# Designing a nanobody against DNA polymerase III subunit gamma/tau

The target, from Prolixibacteraceae, may be a single domain of this subunit: MGAIKDFTPEALKMKWEEFVERLNDRPNLQSTLSHLPKLGDDYHLILDIDNSVQDDLINTIKPELVSWLRRELENSKIQLATNITEVEKEKIIYSDSEKYMEMLKKNPELEKLKQVFKLDFE

The starting nanobody (VHH) has 117 residues: QVQLAESGGGLVQPGGSLRLSCSASGGAFFIYDMGWYRQAPGKQRELVASIKATRDGKTNYADSVKGRFTISRDNVEKRVYLEMNNLKPEDTAVYYCNADLFGREYWGQGTQVTVSS

Predicted complex (target, then binder):
Amino acid sequence: MGAIKDFTPEALKMKWEEFVERLNDRPNLQSTLSHLPKLGDDYHLILDIDNSVQDDLINTIKPELVSWLRRELENSKIQLATNITEVEKEKIIYSDSEKYMEMLKKNPELEKLKQVFKLDFE
Amino acid sequence: QVQLAESGGGLVQPGGSLRLSCSASGGAFFIYDMGWYRQAPGKQRELVASIKATRDGKTNYADSVKGRFTISRDNVEKRVYLEMNNLKPEDTAVYYCNADLFGREYWGQGTQVTVSS
């Protein structure tokens, strides 16, 4: 059972970056950990990530990372969770009708072609 | 977090060879510096060989084993090895596998190596 000391954002940054420096020959994992987590309630750290592949990478070293932070920041309550933030932005699921309407928004010249053909038939 | 298990010890004649193996589980093996230590009865545990976590795998050896022992690691199989050649009675000891990350060390339970006629 370890200490529970408050720490500054600067101390968290320093210790996080020291750990990540060890990963310099593991570029995918280092890139996944390239930004600092947010500090939530009760020393819960939340790292925003892009997808489940990155989450899998973090899980390979998460026990070591959390143990490092707890020891160096003298706070046994530190935990790390991930938040996948890009799923909805990359998810585009349309029916055929919705795809057509999306195309019309991007290319209004399709509507002009319809009007040209109709004008000649009066 | 990481758990270590040694194997390959035994009784061997002077001049003989043994290969020790250490398997790792429960952690991210690739991030740990690995090593072999030994302890003879009545003596302090001493470093035998170490190998860094980096891809170049820099090694270090005790003077007493240099040229006779070779440490290597396999990050895919999560194993570290100690190839011991030209064994001498002075090499008789319990050999321990060690994993080190920022000064946090993990140890196996050890494997006995006995070099005797």
């Amino acid at each position: 059972m370890g200490a529970i000391k408050d720490f500054t954002p600067e101390a968290l940054k320093m210790k996080w970056e020291e750990f990540v420096e060890r990963l310099n020959d593991r570029p995918n994992l280092q890139s996944t950990l390239s930004h600092l987590p947010k500090l939530g309630d009760d020393y819960h750290l939340i790292l925003d990530i892009d997808n489940s592949v990155q989450d899998d990478l973090i899980n390979t070293i998460k026990p070591e990372l959390v143990s490092w932070l707890r020891r160096e920041l003298e706070n046994s309550k530190i935990q790390l969770a991930t938040n996948i933030t890009e799923v909805e932005k990359e998810k585009i699921i349309y029916s055929d009708s919705e795809k057509y309407m999306e195309m019309l928004k991007k290319n209004p010249e399709l509507e002009k072609l319809k009007q040209v053909f109709k004008l000649d038939f009066e | 977090q990481v758990q270590l298990a040694e194997s390959g010890g035994g009784l061997v004649q002077p001049g003989g060879s043994l290969r020790l193996s250490c398997s790792a589980s429960g952690g991210a093996f690739f991030i740990y510096d690995m090593g072999w230590y030994r302890q003879a009865p009545g003596k302090q545990r001493e470093l035998v060989a170490s190998i860094k976590a980096t891809r170049d795998g820099k090694t270090n050896y005790a003077d007493s084993v240099k040229g006779r022992f070779t440490i290597s690691r396999d990050n895919v199989e999560k194993r570290v090895y100690l190839e011991m050649n030209n064994l001498k009675p002075e090499d008789t000891a319990v050999y321990y596998c060690n994993a080190d990350l920022f000064g946090r060390e993990y140890w196996g339970q050890g494997t006995q190596v006995t070099v005797s006629s």

The target site is mostly helical, with hydrophobic Phe19, Leu23, Leu29, Ile61 and Trp68 set among charged Arg22, Glu64 and Arg71. A loop adds Asp25 and Arg26. The binder meets it mainly through three loops, CDR1, CDR2 and CDR3.

Every structure and binding outcome here is computed from a modeled interface, not measured. Each step edits the current lead, the best design so far.

## Step 1

Binder Arg55 in CDR2 hydrogen-bonds to target Asp25, and Arg104 in CDR3 rests against target Arg71. Are Arg55→Pro and Arg104→Gly bad news for binding?

Yes, predicted binding suffers badly, and no reliable pose emerges. Proline restricts a backbone and glycine loosens it, so either could disturb its loop.

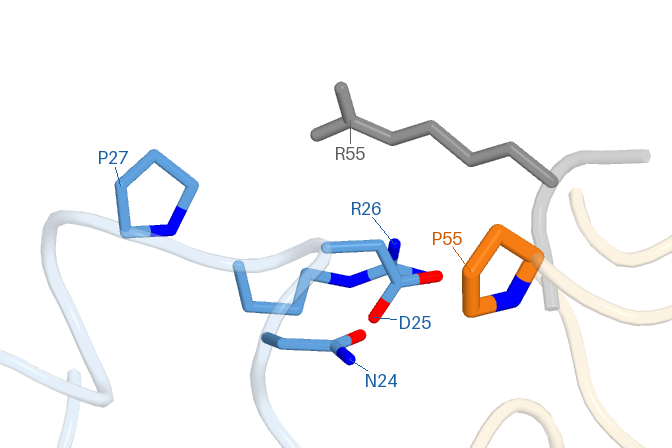
Arg55→Pro near target Asp25 and Arg26, with the old side chain gray, the new one orange and target residues blue. The close-ups each come from a single predicted structure, whose polar contacts are dashed; a bond that most other predictions lack is treated as absent in the text.

## Step 2

Binder Ile31 in CDR1 touches target Phe19, Arg22 and Leu23, while Leu101 in CDR3 touches target Arg22 and Glu64. True or false: with Ile31→Tyr and Leu101→Tyr, predicted binding falls below the current lead's.

True, far below. The model cannot place the binder with confidence, perhaps because the rings crowd the interface.

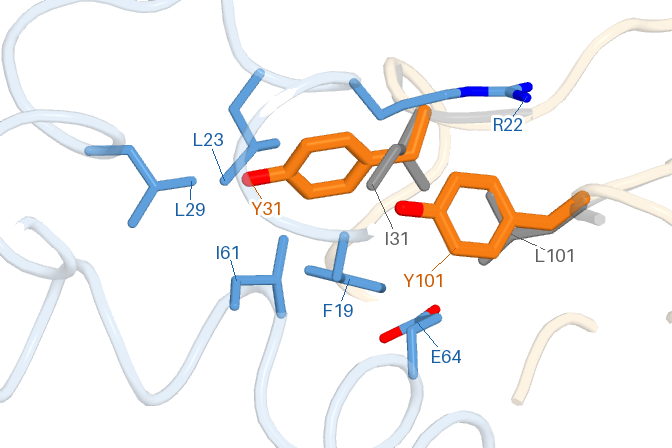
Ile31→Tyr and Leu101→Tyr, overlaid near target Phe19, Arg22 and Glu64.

## Step 3

Binder Arg55 bonds to target Asp25 but lies near the like-charged target Arg26. Would the Arg55→Lys variant bind less well?

No, about as well in the prediction, so the lead stays. Lysine keeps the packing and one backbone hydrogen bond with Asp25, suggesting that arginine itself is dispensable.

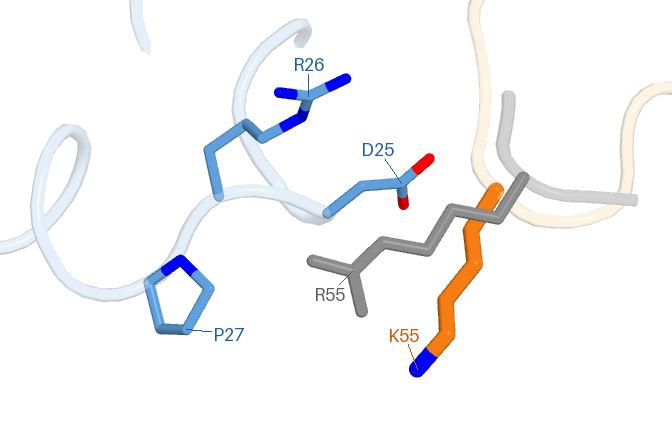
Arg55→Lys beside target Asp25, Arg26 and Pro27.

## Step 4

Binder Ala28 in CDR1 touches target Ile61 and bonds through its backbone to target Glu64; Arg104 meets target Arg71. Are Ala28→Ser and Arg104→Asp likely to hurt the interaction?

Yes, the predicted loss is large and the pose uncertain. Aspartate might seem a good partner for Arg71, but the paired edits hide its own effect.

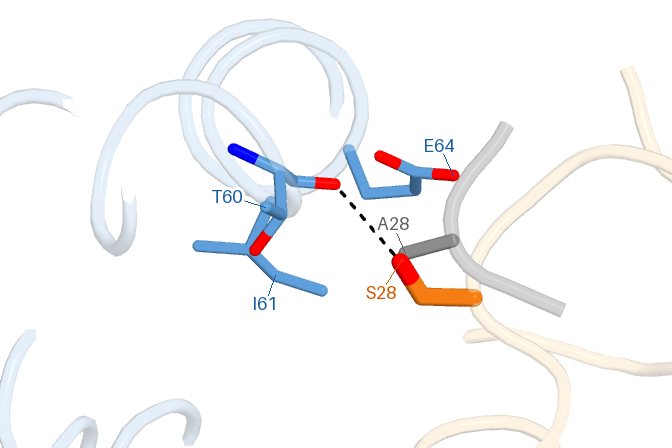
Ala28→Ser near target Thr60, Ile61 and Glu64.

## Step 5

In CDR1, binder Tyr32 hydrogen-bonds to target Glu64, and Asp33 forms a salt bridge with target Arg22. Do Tyr32→Asn and Asp33→Gly spell trouble?

Yes, computed binding drops sharply, with no dependable pose. Glycine cannot form the bridge, and asparagine may be too short to reach Glu64.

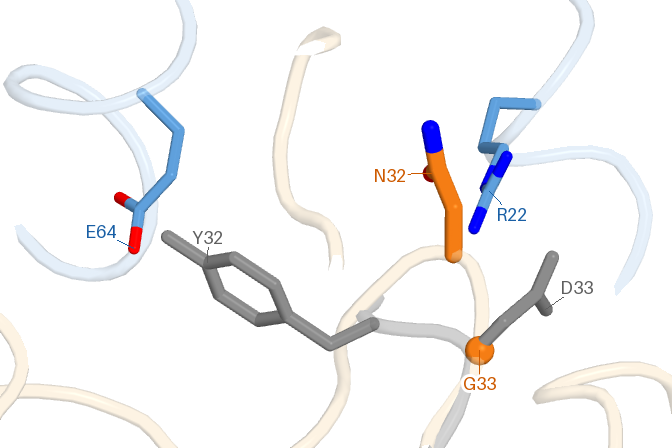
Tyr32→Asn and Asp33→Gly, overlaid near target Arg22 and Glu64.

## Step 6

Binder Ala28 sits against target Ile61, and Leu101 against target Arg22 and Glu64. True or false: Ala28→His with Leu101→Ile weakens predicted binding.

True, greatly, and the binder's placement becomes unclear. Histidine may be too bulky, or isoleucine's branching near the backbone may fit poorly.

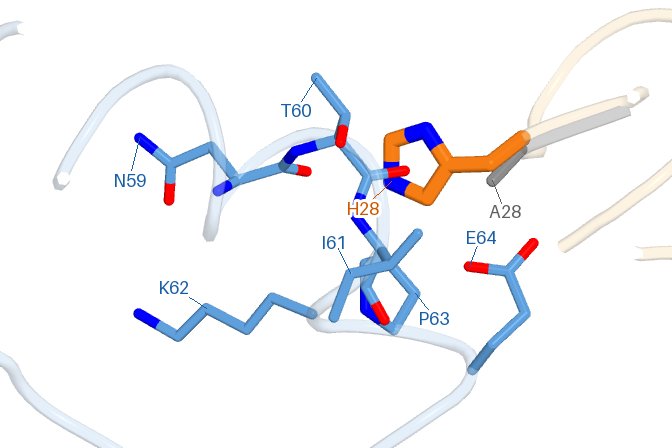
Ala28→His, overlaid near target Thr60, Ile61 and Glu64.

## Step 7

Binder Arg55 contacts target Asp25, while Leu101 lies across target Arg22 and Glu64. Would a variant with Arg55→Leu and Leu101→Asn bind less well?

Yes, it is predicted to bind far less well and has no convincing pose. One possible cause is that polar asparagine cannot replace leucine's packing.

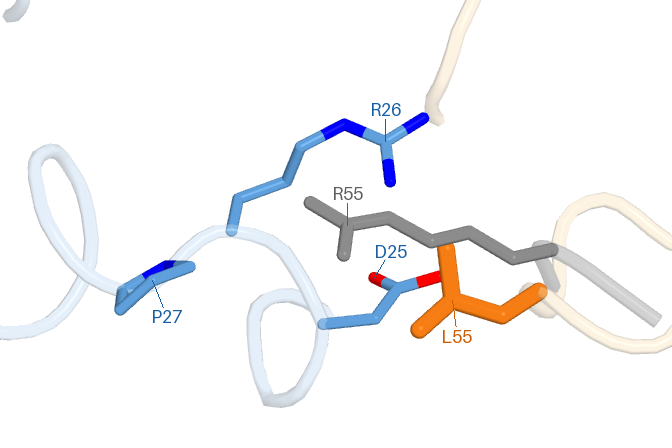
Arg55→Leu, overlaid near target Asp25 and Arg26.

## Step 8

Binder Ala53 in CDR2 grazes target Arg22 and Arg26. Phe102 in CDR3 nestles against target Phe19, Arg22 and Trp68, its backbone bonding to Arg71. Are Ala53→Ser and Phe102→Met likely to hurt?

No, they are predicted to help, and both enter the current lead. Ser53 gains a backbone hydrogen bond to Arg26. Met102 keeps the packing partners and adds target Glu18, but loses the Arg71 bond. Either the new bond or methionine's flexibility could explain the gain.

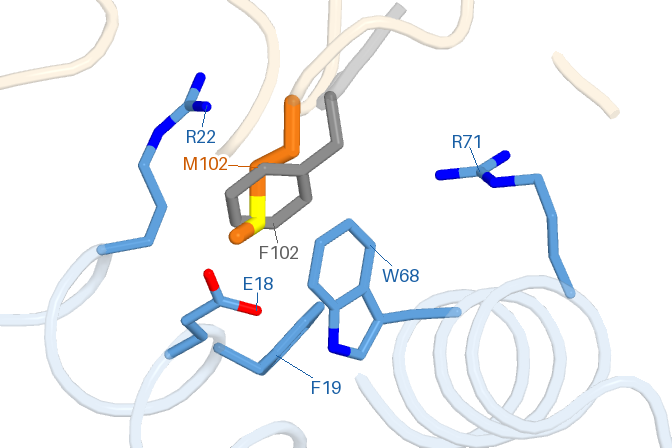
Phe102→Met among target Glu18, Phe19, Arg22 and Trp68.

## Step 9

Binder Gly27 in CDR1 only brushes target Glu64, which Leu101 contacts along with target Arg22. Are Gly27→Ala and Leu101→His bad news?

Yes, modeled binding suffers heavily, leaving no trustworthy pose. Histidine's polar ring may suit leucine's place poorly, though this step cannot separate the edits.

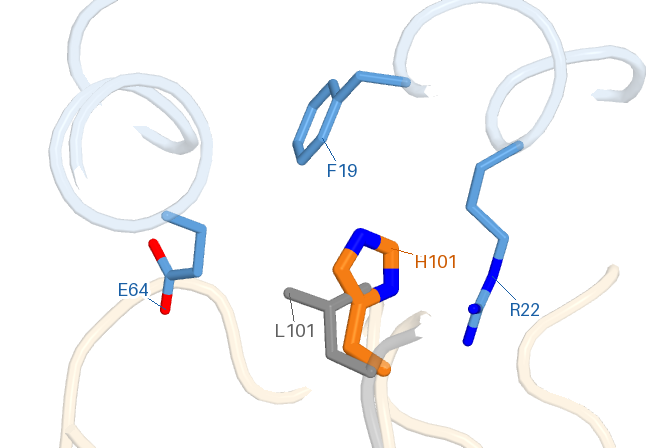
Leu101→His, overlaid near target Phe19, Arg22 and Glu64.

## Step 10

Binder Tyr32 and Leu101 both press against target Glu64, and the tyrosine hydrogen-bonds to it. True or false: Tyr32→Trp with Leu101→Ile falls short of the current lead.

True, predicted binding is much weaker and the pose unresolved. Losing the hydroxyl or reshaping the packing around Glu64 could be responsible.

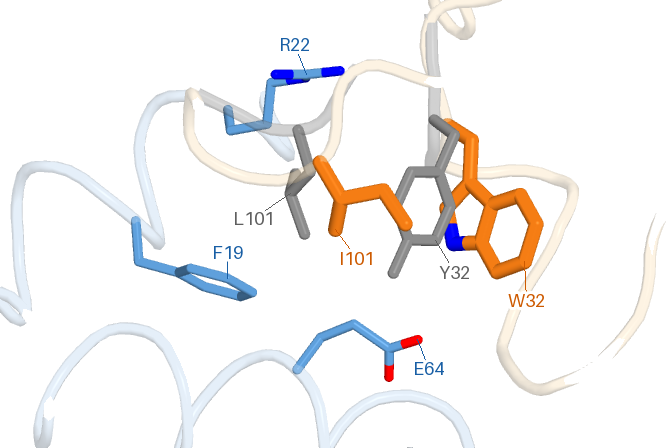
Tyr32→Trp and Leu101→Ile, overlaid near target Arg22 and Glu64.

## Step 11

Binder Asp33 pairs with the positive charge of target Arg22. Would the Asp33→Thr variant bind less well?

Yes, far less well by prediction, with no reliable placement. Threonine is polar but uncharged, so this single edit points to the salt bridge as an anchor.

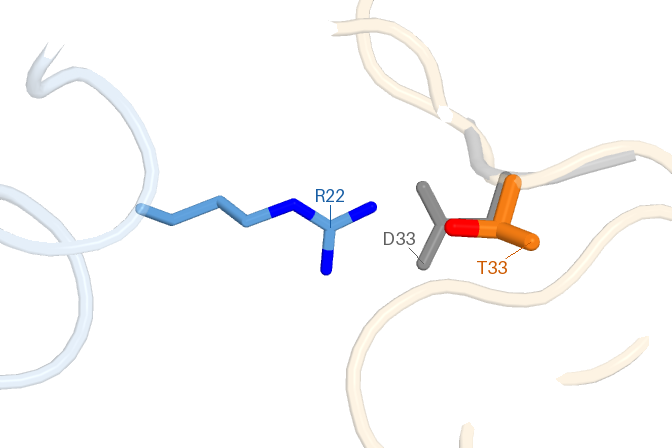
Asp33→Thr, overlaid beside target Arg22.

## Step 12

Binder Gly27 has only marginal contact with target Glu64. Is Gly27→Ala alone likely to hurt the interaction?

No, it is predicted to help greatly, and it joins the current lead. The pose shifts, leaving Ala27 just grazing target Thr60. Binder Ala28 trades its hydrogen bond to Glu64 for packing, Met102 gains a backbone bond to target Arg71, and Ile31 loses packing against target Phe19 and Arg22.

These contacts do not clearly explain so large a gain; alanine may steady CDR1. The result also implicates Leu101→His in step 9.

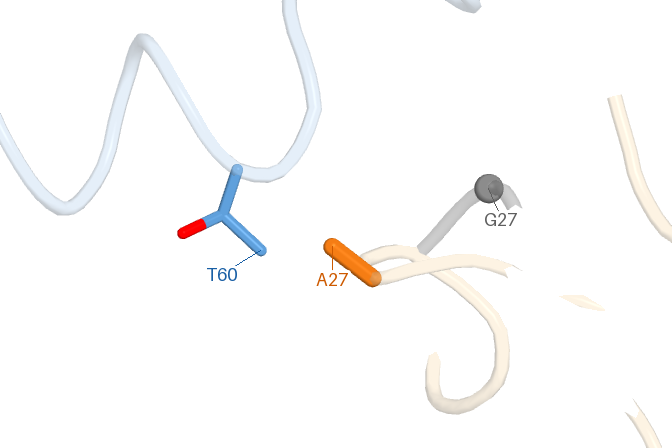
Gly27→Ala near target Thr60, with the two binders overlaid.

## Step 13

Binder Ser53 now hydrogen-bonds to target Arg22 and Arg26. Is Ser53→Trp bad news for binding?

No, the prediction is about the same, and serine stays. Tryptophan lies against target Arg22, Leu23, Asp25 and Arg26, so broader packing may offset the lost bonds.

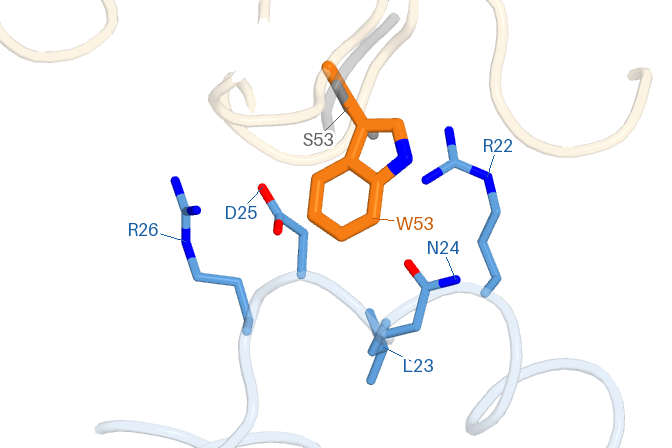
Ser53→Trp beside target Arg22, Leu23, Asp25 and Arg26.

## Step 14

Binder Arg55 holds target Asp25 through packing and a backbone hydrogen bond. True or false: Arg55→Thr weakens predicted binding.

False, it is about level, and the lead keeps arginine. Threonine retains the backbone bond, adds another bond to Asp25 and touches target Arg26, while binder Ile31 gains contact with target Glu64. As with lysine, the preserved backbone bond may be what matters.

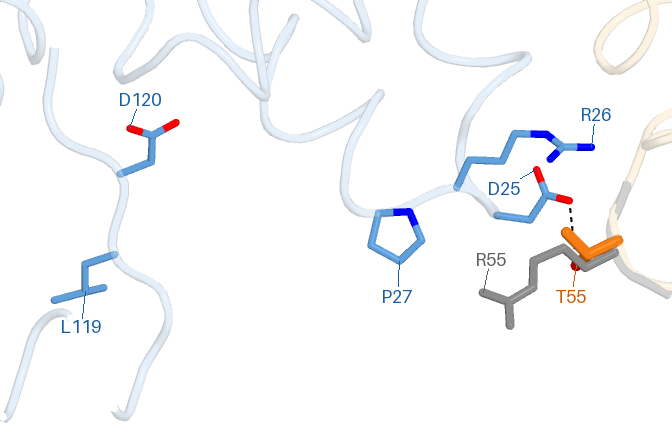
Arg55→Thr near target Asp25, Arg26 and Leu119.

## Step 15

Binder Phe30 in CDR1 sits among target Arg26, Leu29, Thr60 and Ile61, while Arg104 lies against the like-charged target Arg71. Would a variant with Phe30→Leu and Arg104→Tyr bind less well?

Yes, computed binding is far weaker and the pose doubtful. Any relief of charge repulsion may be outweighed by losing the ring at position 30.

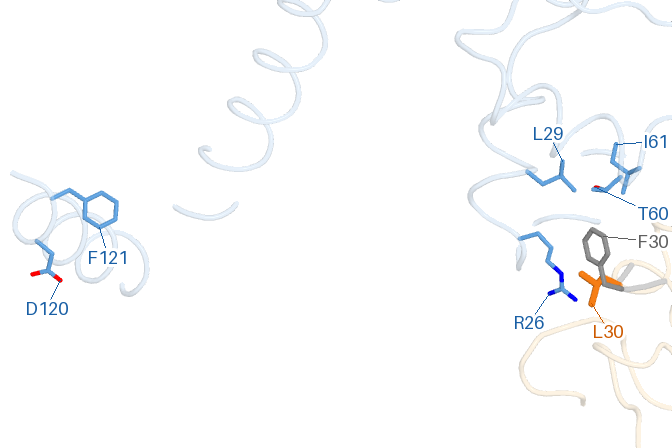
Phe30→Leu among target Arg26, Leu29, Ile61 and Phe121.

## Step 16

Binder Ile31 touches target Leu23 and Ile61, and Arg55 meets target Asp25. Are Ile31→Asp and Arg55→Lys likely to hurt?

Yes, the predicted damage is large. The binder takes a different pose, with Asp31 salt-bridged to target Lys13 and Lys55 lacking a consistent partner. Since lysine is tolerated in step 3, the likelier cause is putting a charge against a hydrophobic patch.

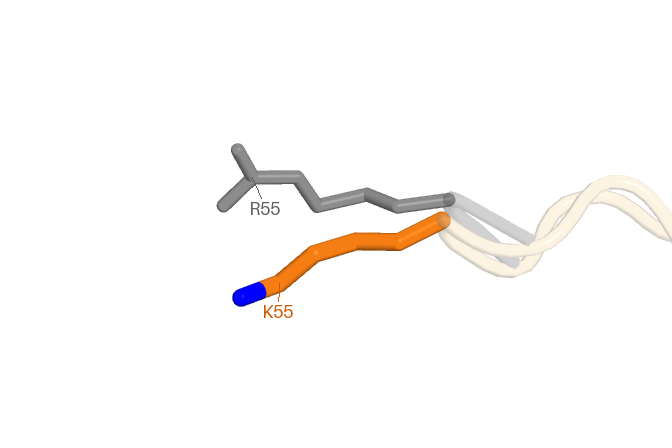
Arg55→Lys with the two binders overlaid and no target residues drawn.

## Step 17

Binder Phe30 spans target Arg26, Leu29, Thr60 and Ile61, its backbone bonding to Arg26. Is Phe30→Leu bad news on its own?

Yes, predicted binding falls steeply, with no settled pose. Leucine probably cannot cover the surface that the broad ring does, which would suffice to explain step 15.

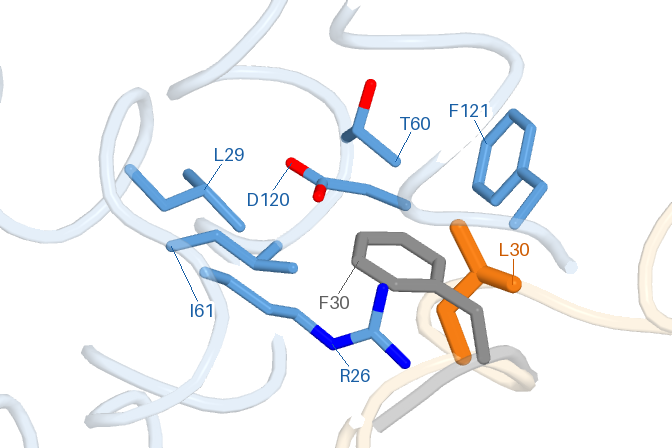
Phe30→Leu, overlaid near target Arg26, Leu29 and Ile61.

## Step 18

Binder Leu101 rests on target Arg22 and Glu64. True or false: Leu101→Asn alone lowers predicted binding.

True, severely, and the model finds no convincing placement. Leucine probably fits against the carbon stems of those charged side chains, which polar asparagine would do poorly. This edit could also account for step 7.

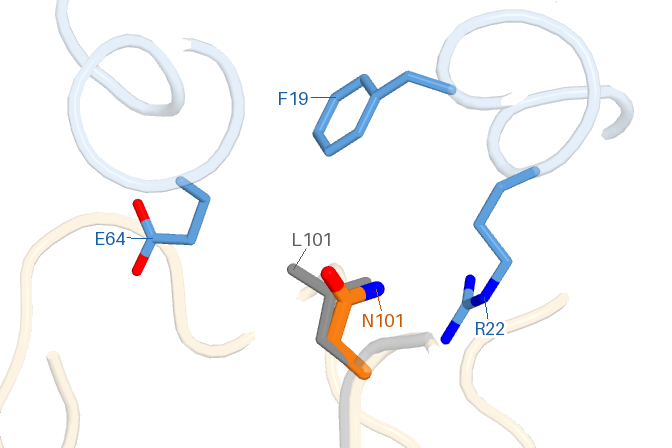
Leu101→Asn, overlaid near target Phe19, Arg22 and Glu64.

## Step 19

Binder Ile31 contacts target Leu23 and Ile61, with a backbone bond to target Arg22; Arg104 lies against target Arg71. Would a variant with Ile31→Leu and Arg104→Ala bind less well?

No, it is predicted to bind better, and both edits are kept. Leu31 retains the same partners, while Ala104 scarcely reaches Arg71. Reduced charge repulsion or a better hydrophobic fit could be responsible, but neither edit is tested alone.

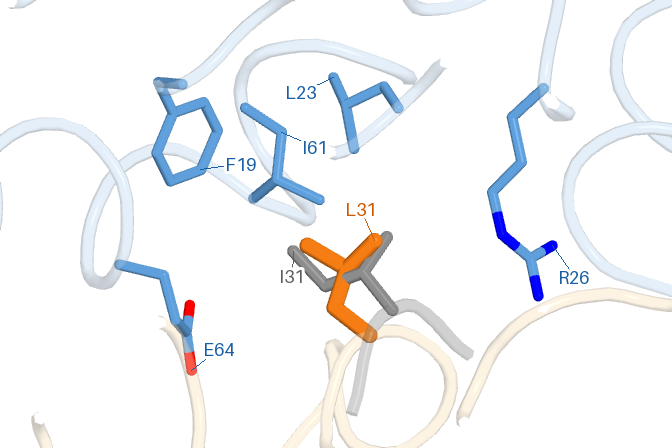
Ile31→Leu near target Phe19, Leu23 and Ile61.

## What this target wants from a binder

The best design carries Gly27→Ala, Ile31→Leu, Ala53→Ser, Phe102→Met and Arg104→Ala. Its interface is modeled with confidence, and it is predicted to bind far better than the start.

Its sequence is: QVQLAESGGGLVQPGGSLRLSCSASGAAFFLYDMGWYRQAPGKQRELVASIKSTRDGKTNYADSVKGRFTISRDNVEKRVYLEMNNLKPEDTAVYYCNADLMGAEYWGQGTQVTVSS

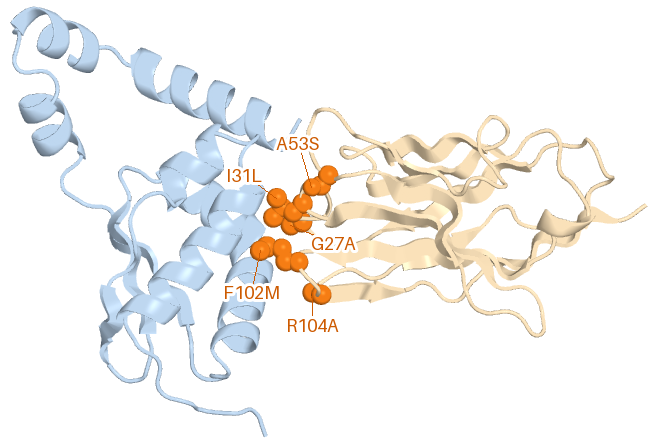
The final complex, with the target pale blue, the binder pale orange and side chains that differ from the start as orange spheres.

The predictions favor a hydrophobic center. That means an aromatic ring at binder position 30 against target Leu29, Ile61 and Phe121, an aliphatic side chain at 31 against target Leu23 and Ile61, and leucine at 101 across target Arg22 and Glu64. Methionine or phenylalanine at 102 covers target Phe19 and Trp68.

Around that center, they favor binder Asp33 paired with target Arg22 and retain Tyr32 bonded to target Glu64. Alanine at 27 gives the clearest predicted gain despite minimal contact, and the best design also has alanine at 28 and 104. Other positions are more permissive: 53 accepts serine or tryptophan, and 55 accepts arginine, lysine or threonine.

The predictions argue against removing the charge at 33, replacing the ring at 30 with leucine, putting asparagine at 101 and, probably, placing an acid at 31. Every variant that replaces binder Ala28, Tyr32 or Leu101 fares far worse, although most involve paired edits that leave the blame uncertain.